# Shaping a nanobody against a DUF4440 domain

The surface covered by the binder combined a helix bearing acidic side chains, hydrophobic residues on nearby strands, and flanking loops, including a proline-rich stretch near the C-terminus. It belonged to a DUF4440 domain-containing protein from Chromadorea, possibly one domain of a longer chain. The binder was a 113-residue nanobody.

Target sequence: MSGLEQEIKNRQVELAKPFNAGNAAGVAEFYDPDCTMISASGKLVKGREGVEEVYQEYLDGGVMNSKNTTEEVNGSSDWAFERGNYQMEIDRGTVGGGYLLVWKKVNGTWLIHNECFTAPSPASG

Starting nanobody: DVQLVESGGGLVQPGGSLRLSCAASESIEKMFLLAWYRQGPGEQRELVAVIVGQSYTMYADSVKGRFTISRDNAKNMVYLLMSNLRPEDTAVYYCNRGRNQPWGQGTQVTVSS

This is the structural model for those sequences.
Amino acid sequence: MSGLEQEIKNRQVELAKPFNAGNAAGVAEFYDPDCTMISASGKLVKGREGVEEVYQEYLDGGVMNSKNTTEEVNGSSDWAFERGNYQMEIDRGTVGGGYLLVWKKVNGTWLIHNECFTAPSPASG
Amino acid sequence: DVQLVESGGGLVQPGGSLRLSCAASESIEKMFLLAWYRQGPGEQRELVAVIVGQSYTMYADSVKGRFTISRDNAKNMVYLLMSNLRPEDTAVYYCNRGRNQPWGQGTQVTVSS
Repeated sequence: MSGLEQEIKNRQVELAKPFNAGNAAGVAEFYDPDCTMISASGKLVKGREGVEEVYQEYLDGGVMNSKNTTEEVNGSSDWAFERGNYQMEIDRGTVGGGYLLVWKKVNGTWLIHNECFTAPSPASG
Repeated sequence: DVQLVESGGGLVQPGGSLRLSCAASESIEKMFLLAWYRQGPGEQRELVAVIVGQSYTMYADSVKGRFTISRDNAKNMVYLLMSNLRPEDTAVYYCNRGRNQPWGQGTQVTVSS
């Protein structure tokens, strides 16, 4: 496992903590202030305020135990892409899909600059 | 904070159809989960249908093939089209943004000959 891949995986582990605590603002801090997000609901939002709103909608809907599973990481010293699969537990079961994230290293810290999640579908595992 | 108001319930004979409506006080476009629940006499409230994101739908086994949930973002409406209604579908029907949100008054559906 490359050092870059491990760095990105570590950020995903840390990002999950505020989400699991119901803290949408805390999740948004993992995003670059100039980020653009196409969420699982299909809405394009910009900046940390937009990201916070999206995550708050997940929490308000009762999403439990969100999990991102990294499949591929590559990039350079300051930019990396991450491709993987997401799962979200909801009242009726588990949904999920694929994602592509573009990470940007800002002052030594990896922040999400671009996000695209595919629309949710049944998660089989 | 967001109000969801149900309407369109009524008395219908077995085999009949109804379309329930849910009017939102705010834009539904950003909402990740929109759902219909129901509570029959003496029963716990149960999930009937849900839209996840913009288009992925899930249904309780008891209504699969007979009920259709939809959303209209332009009108801020959520709908439940109910077909081939049965006496066991008799319940108060509720629209909600997900389990963690407050419940409205609901709309009564009664299926009786």

All structures and outcomes were computed rather than measured, with each effect resting on an interface score from a structure prediction model. Numbering is sequential along each chain and follows no antibody scheme. Each step made several changes to the incumbent, the best design so far, and changed residues always belong to the binder.

## Step 1: V50L/Y56F/N100H

In CDR2, V50 grazed target R92, and Y56 lay against target V95 and P120 to P122. In CDR3, N100 hydrogen-bonded to the backbone of target L59. The changes were predicted to weaken binding, so the starting design stayed.

L50 packed on target R92, but F56 lost target P120 and H100 only brushed the target. The added packing perhaps failed to repay the lost contact and hydrogen bond.

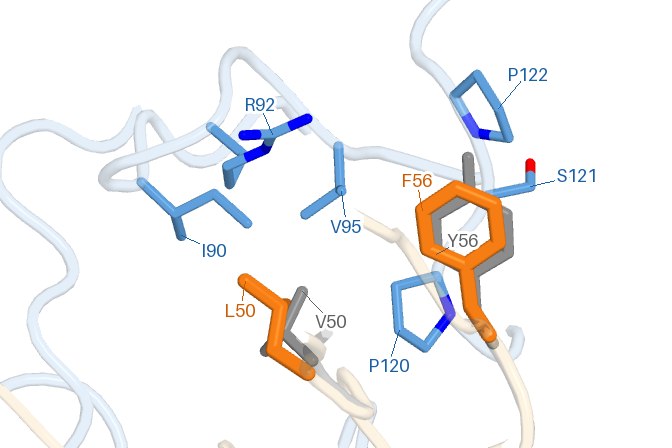
Y56F and V50L near target R92, V95 and P120 to P122, with old side chains gray, new ones orange and target residues blue. Here and below, any dashes link polar atoms that lie close in one sampled model; the text follows the consensus of the predictions, so the two can differ.

## Step 2: E29D/G53F

E29 in CDR1 had no steady contact, while G53 in CDR2 barely reached target A40, S41 and P120. This pair was predicted to stabilize the complex, and the variant became the incumbent.

F53 packed against those three residues and target Y58, M88 and V95, while D29 made a backbone hydrogen bond to target K43. A ring probably filled hydrophobic space that glycine had left empty, although neither change was tested alone.

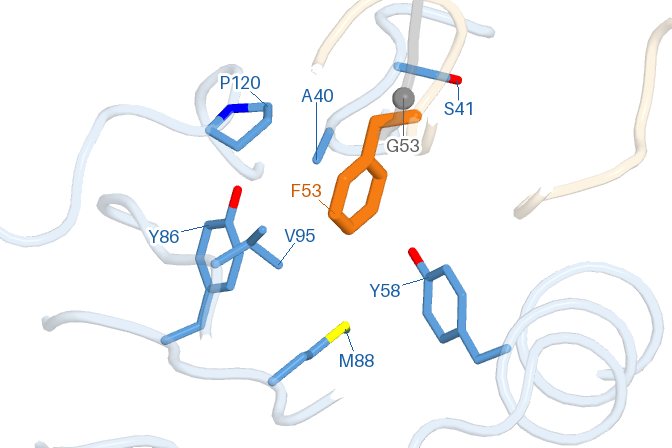
G53F among target A40, S41, Y58, M88, V95 and P120.

## Step 3: K30S/Q54E/Y56N

K30 in CDR1 formed a salt bridge with target E53. In CDR2, Q54 rested on target S41 and K43, and Y56 on target V95, P120 and S121. The variant was superior by the score, and all three changes were carried forward.

S30 gave up the salt bridge, E54 kept target S41, and N56 hydrogen-bonded to the backbone of target P120 while packing on P122. Binder F32 gained target M88, and binder F53 traded target P120 for F117. Smaller side chains may have let these rings settle differently.

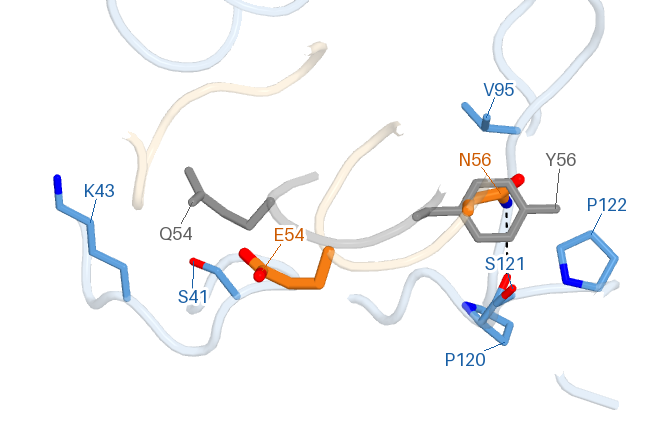
Y56N and Q54E beside target S41, K43, V95 and P120 to P122.

## Step 4: T57N/R99L

T57 in CDR2 had no steady partner. R99 in CDR3 shared a backbone hydrogen bond with target D60 and packed on target G62. Predicted binding weakened sharply, and the incumbent stood.

The variant could not be placed confidently on the target. Losing a positive charge near the acidic helix may have mattered, but T57N could also have disturbed CDR2.

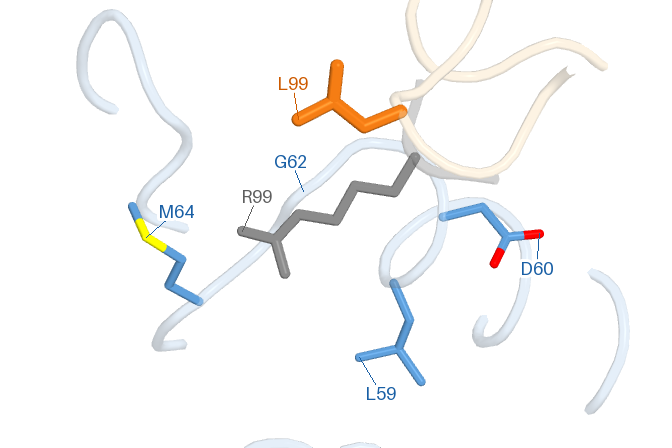
R99L, laid onto the earlier design's pose, near target L59, D60, G62 and M64.

## Step 5: F32M/L33Y/N56V

In CDR1, F32 contacted target E57, Y58, V63, M88 and I90, and L33 lay on target G61. N56 bonded to the backbone of target P120. The changes were predicted to destabilize the complex greatly and were dropped.

M32 stayed against the helix, adding a backbone hydrogen bond to target E57, but lost target M88 and I90. Y33 still touched target G61, and V56 packed on the target's prolines without a hydrogen bond. Methionine apparently bridged helix and strands less well than phenylalanine.

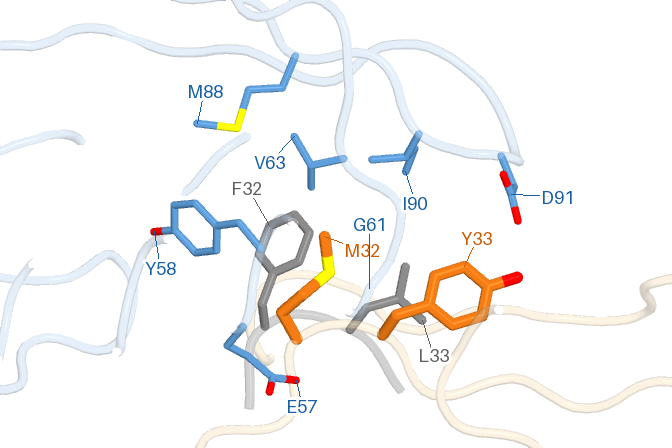
F32M and L33Y with target E57, Y58, G61, V63, M88 and I90.

## Step 6: F53L/R97K

F53 packed on target A40, Y58, M88, F117 and A119, and R97 in CDR3 formed a salt bridge with target E57. By the score, the variant was far inferior to the incumbent.

No reliable pose emerged. Both changes preserved general character, but leucine lacks the ring's broad face and lysine has fewer hydrogen-bond donors than arginine, so either could have been costly.

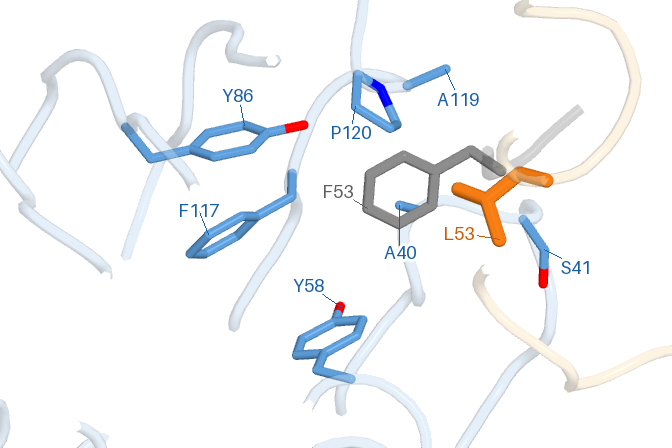
F53L near target A40, Y58, Y86, F117 and A119.

## Step 7: F32L/Y59R/R99K

F32 spanned the target's helix and strands, Y59 just reached target R92, and R99 lay along target D60 and G62. A large predicted loss of binding ruled this variant out.

Its position on the target was uncertain. Leucine may have underfilled the space around position 32, though the other changes could have contributed.

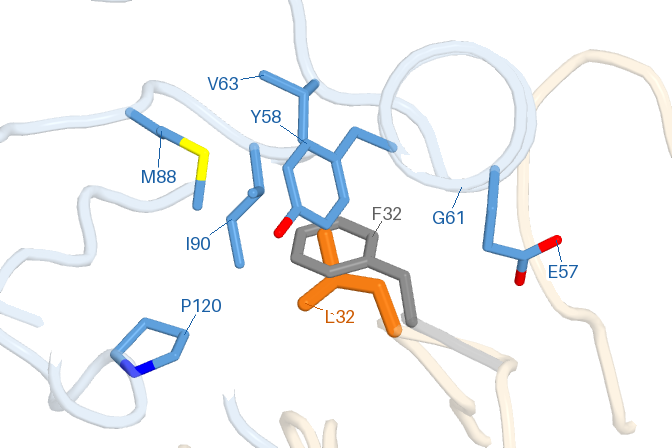
F32L among target E57, Y58, V63, M88 and I90.

## Step 8: F32L/E54Q

F32 sat between target Y58, V63, M88 and I90, while E54 touched target S41. The complex was predicted to be much less stable, and neither change was kept.

Again there was no dependable pose. Glutamine had occupied position 54 in earlier incumbents, which made F32L the likelier cause.

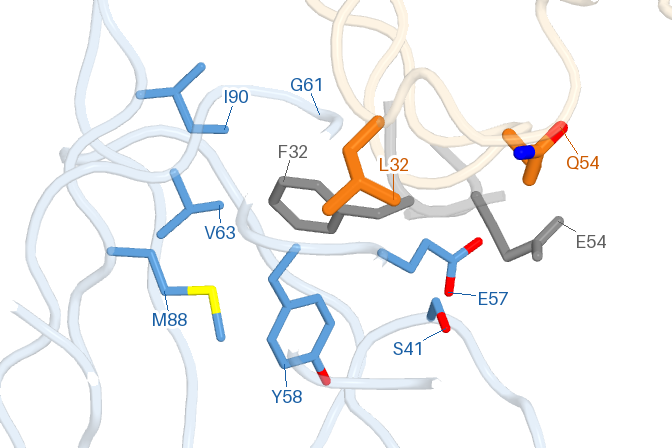
F32L and E54Q with target S41, Y58, V63, M88 and I90.

## Step 9: D29N/F32Y

D29 had no lasting contact in the incumbent, whereas F32 touched both the helix and the strands. This variant proved far inferior by the score and was set aside.

No binding mode was predicted with confidence. Tyrosine's hydroxyl may have been hard to accommodate among hydrophobic neighbors, but an effect of neutralizing D29 could not be excluded.

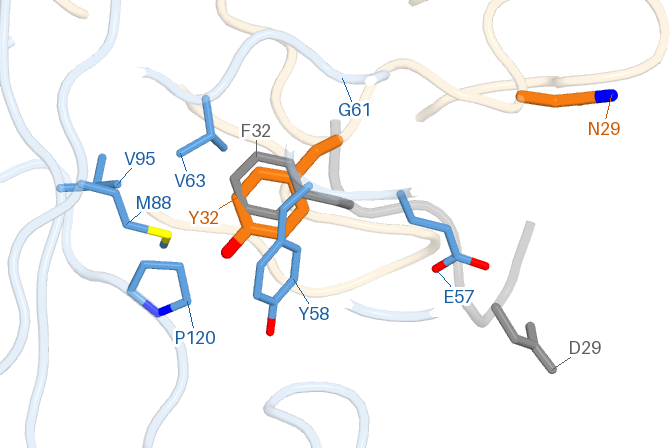
F32Y and D29N, shown with target E57, Y58, V63, M88 and V95.

## Step 10: L33F/M58I/G98A

L33 rested on target G61, and M58 in CDR2 on target I90, R92 and G93. G98 in CDR3 skimmed target D60 and G61. Together the changes were predicted to weaken binding severely, leaving the incumbent in place.

Without a trustworthy pose, the cause remained open. A bulkier residue 33 might have crowded the helix, or branched isoleucine might have lacked methionine's reach.

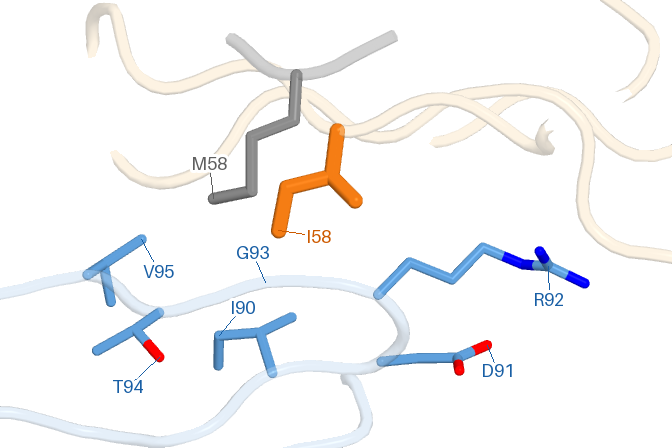
M58I beside target I90 to V95.

## Step 11: N56W/R97N

N56 contacted target P120 and P122, and R97 paired with target E57. The prediction was a strongly destabilized complex, so both changes were discarded.

The variant found no convincing placement. Asparagine at 97 could not form a salt bridge, and tryptophan may have been too large beside the prolines.

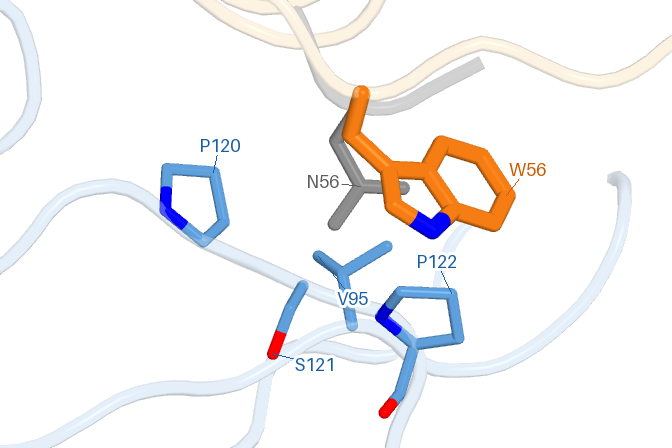
N56W near target V95, P120, S121 and P122.

## Step 12: D29G/M31Q/L33S

Within CDR1, D29 had no steady partner, M31 grazed target E57, and L33 covered target G61. The result was far inferior by the score and went no further.

The pose was unresolved, and the few original contacts explained little. Serine's lack of hydrophobic bulk or glycine's flexibility may have loosened the loop carrying F32.

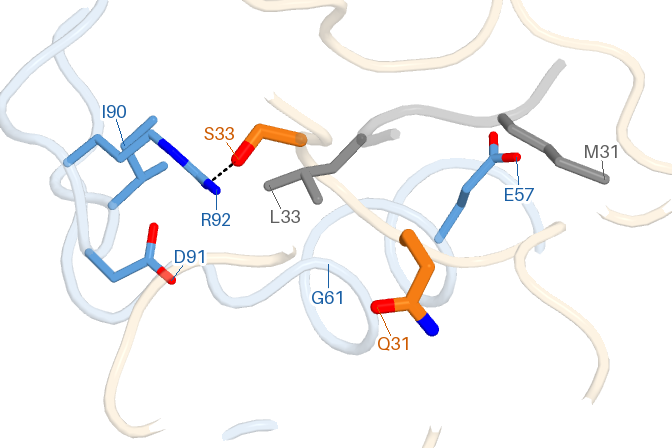
L33S and M31Q near target E57, G61 and I90.

## Step 13: M31A/G98N/N100K

All three residues touched the target's helix only lightly: M31 at E57, G98 at D60 and G61, and N100 at D60. The changes were predicted to strengthen binding and passed into a new incumbent.

N98 hydrogen-bonded to target E57 and packed on target D60 and G61, K100 formed a salt bridge with target D60, and A31 remained marginal. Matching acidic side chains with a donor and a positive charge plausibly outweighed the backbone hydrogen bonds lost at binder L47, N56 and R99.

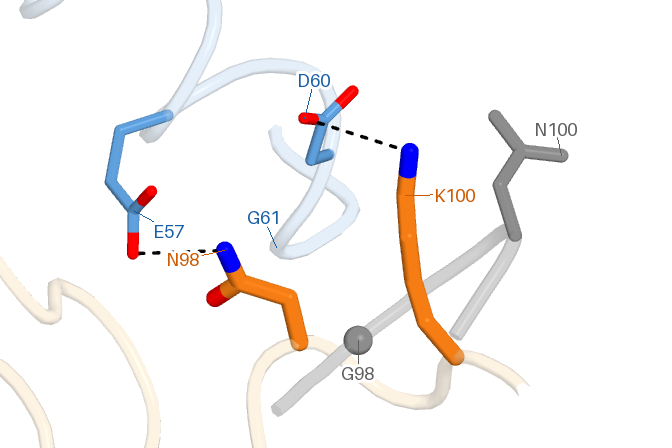
G98N and N100K against target E57, D60 and G61.

## Step 14: D29P/S55D/N98L

D29 and S55 now made backbone hydrogen bonds to target S41 and S121, respectively, and N98 bonded to target E57. Binding was predicted to be far weaker, and the incumbent remained.

No pose was credible enough to inspect. Leucine's side chain could not bond to the glutamate, and proline may have distorted CDR1.

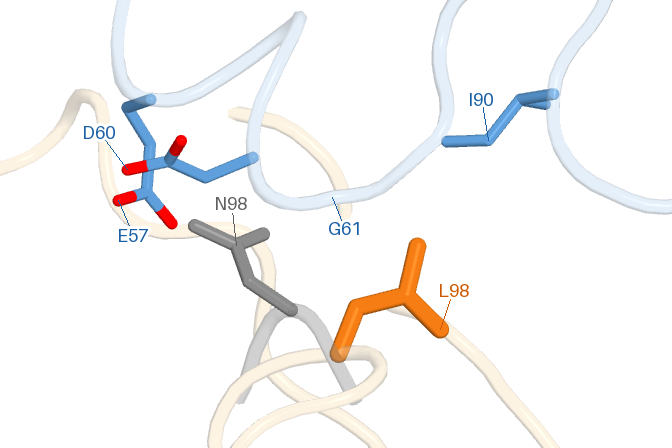
N98L beside target E57, D60, G61 and I90.

## Step 15: F53G/M58L/N98G

F53 nestled among target A40, Y58, Y86, M88, F117 and A119. M58 packed on target I90 and G93, and N98 engaged target E57. The trio was predicted to destabilize the complex heavily and was rejected.

The binder's placement was again uncertain. Restoring both glycines removed side chains from two separate patches, a probable cost whatever M58L did.

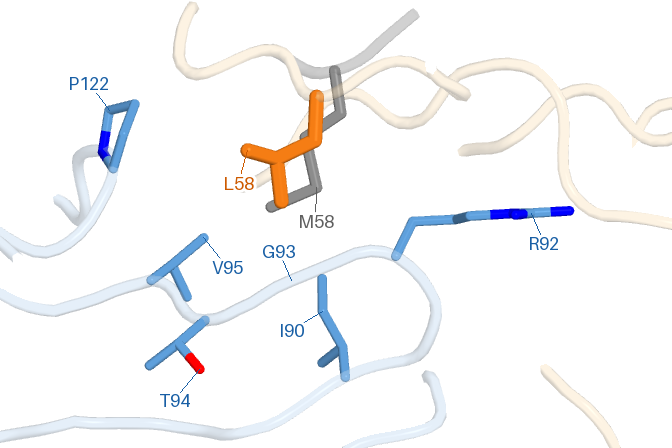
M58L near target I90, R92, G93 and V95.

## Step 16: A31T/F32Q/R99I

A31 brushed target E57, F32 linked the helix to target M88 and I90, and R99 now formed a salt bridge with target D91. The score rated this variant far inferior, so nothing was retained.

No confident complex was obtained. A polar amide in a hydrophobic site and the removal of an ion pair were both plausible causes.

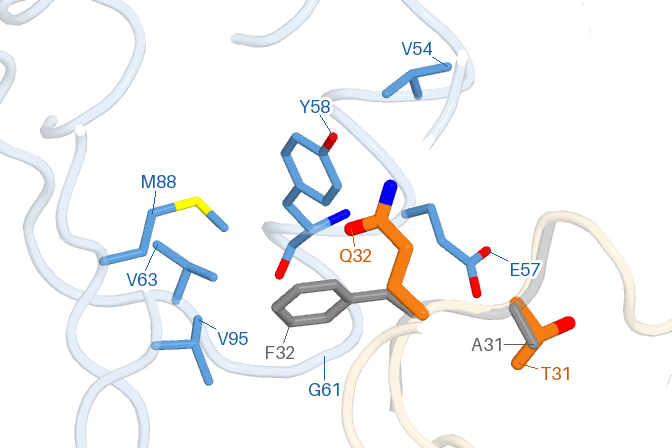
F32Q and A31T, laid onto the earlier design's pose, near target E57, Y58, V63 and M88.

## Step 17: F53Y/S55A/N56S

In CDR2, F53 occupied its hydrophobic site, S55 made a backbone hydrogen bond to target S121, and N56 packed on target V95 and P122. Predicted binding weakened greatly, and the incumbent held.

Y53 hydrogen-bonded to target Y58 but lost target Y86, M88, F117 and A119. A55 made no steady contact, while S56 bonded to the backbone of target P120 and S121. Binder F32 and L33 both lost target G61. The hydroxyl may have displaced the ring, costing more packing than the new bonds repaid.

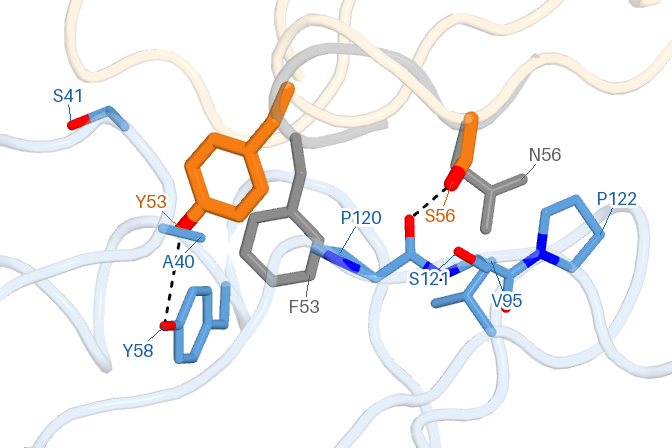
F53Y and N56S with target A40, Y58, V95 and P120 to P122.

## What the target wants from a binder

The best design came from step 13 and carried E29D/K30S/M31A/G53F/Q54E/Y56N/G98N/N100K. It had a confidently predicted interface and was far superior to the start by the score.

Final nanobody: DVQLVESGGGLVQPGGSLRLSCAASESIDSAFLLAWYRQGPGEQRELVAVIVFESNTMYADSVKGRFTISRDNAKNMVYLLMSNLRPEDTAVYYCNRNRKQPWGQGTQVTVSS

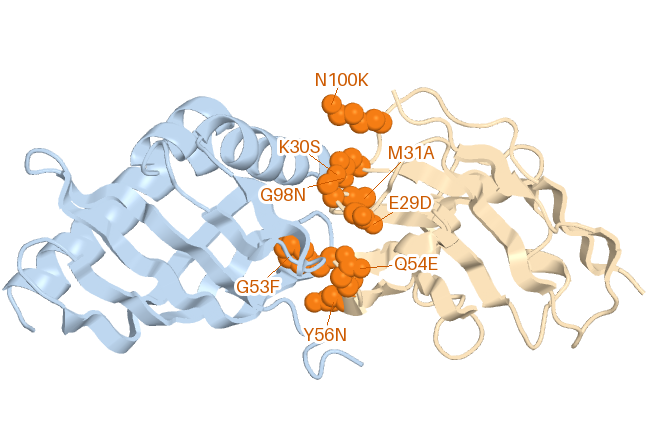
The whole final complex, with the target pale blue, the binder pale orange and side chains differing from the start as orange spheres.

The predictions favored two phenylalanines at the center of the binder's interface: F32 against target Y58, V63, M88 and I90, and F53 against target A40, Y58, Y86, M88, F117 and A119. Around them, L33, V52 and M58 supplied aliphatic packing on target G61, V95 and I90, respectively.

Along the target's acidic edge, the predictions favored positive charges and hydrogen-bond donors in CDR3: R97 and N98 for target E57, K100 for target D60, and R99 for target D91. Beside the target's proline-rich loop, a compact asparagine at binder position 56 served well, though serine and valine there belonged to inferior variants.

Because changes always came in groups, no single residue was shown to be essential. The predictions nevertheless argued against replacing either phenylalanine, even with leucine or tyrosine, against resizing L33 or M58, and against stripping CDR3 of the side chains that met the target's acids.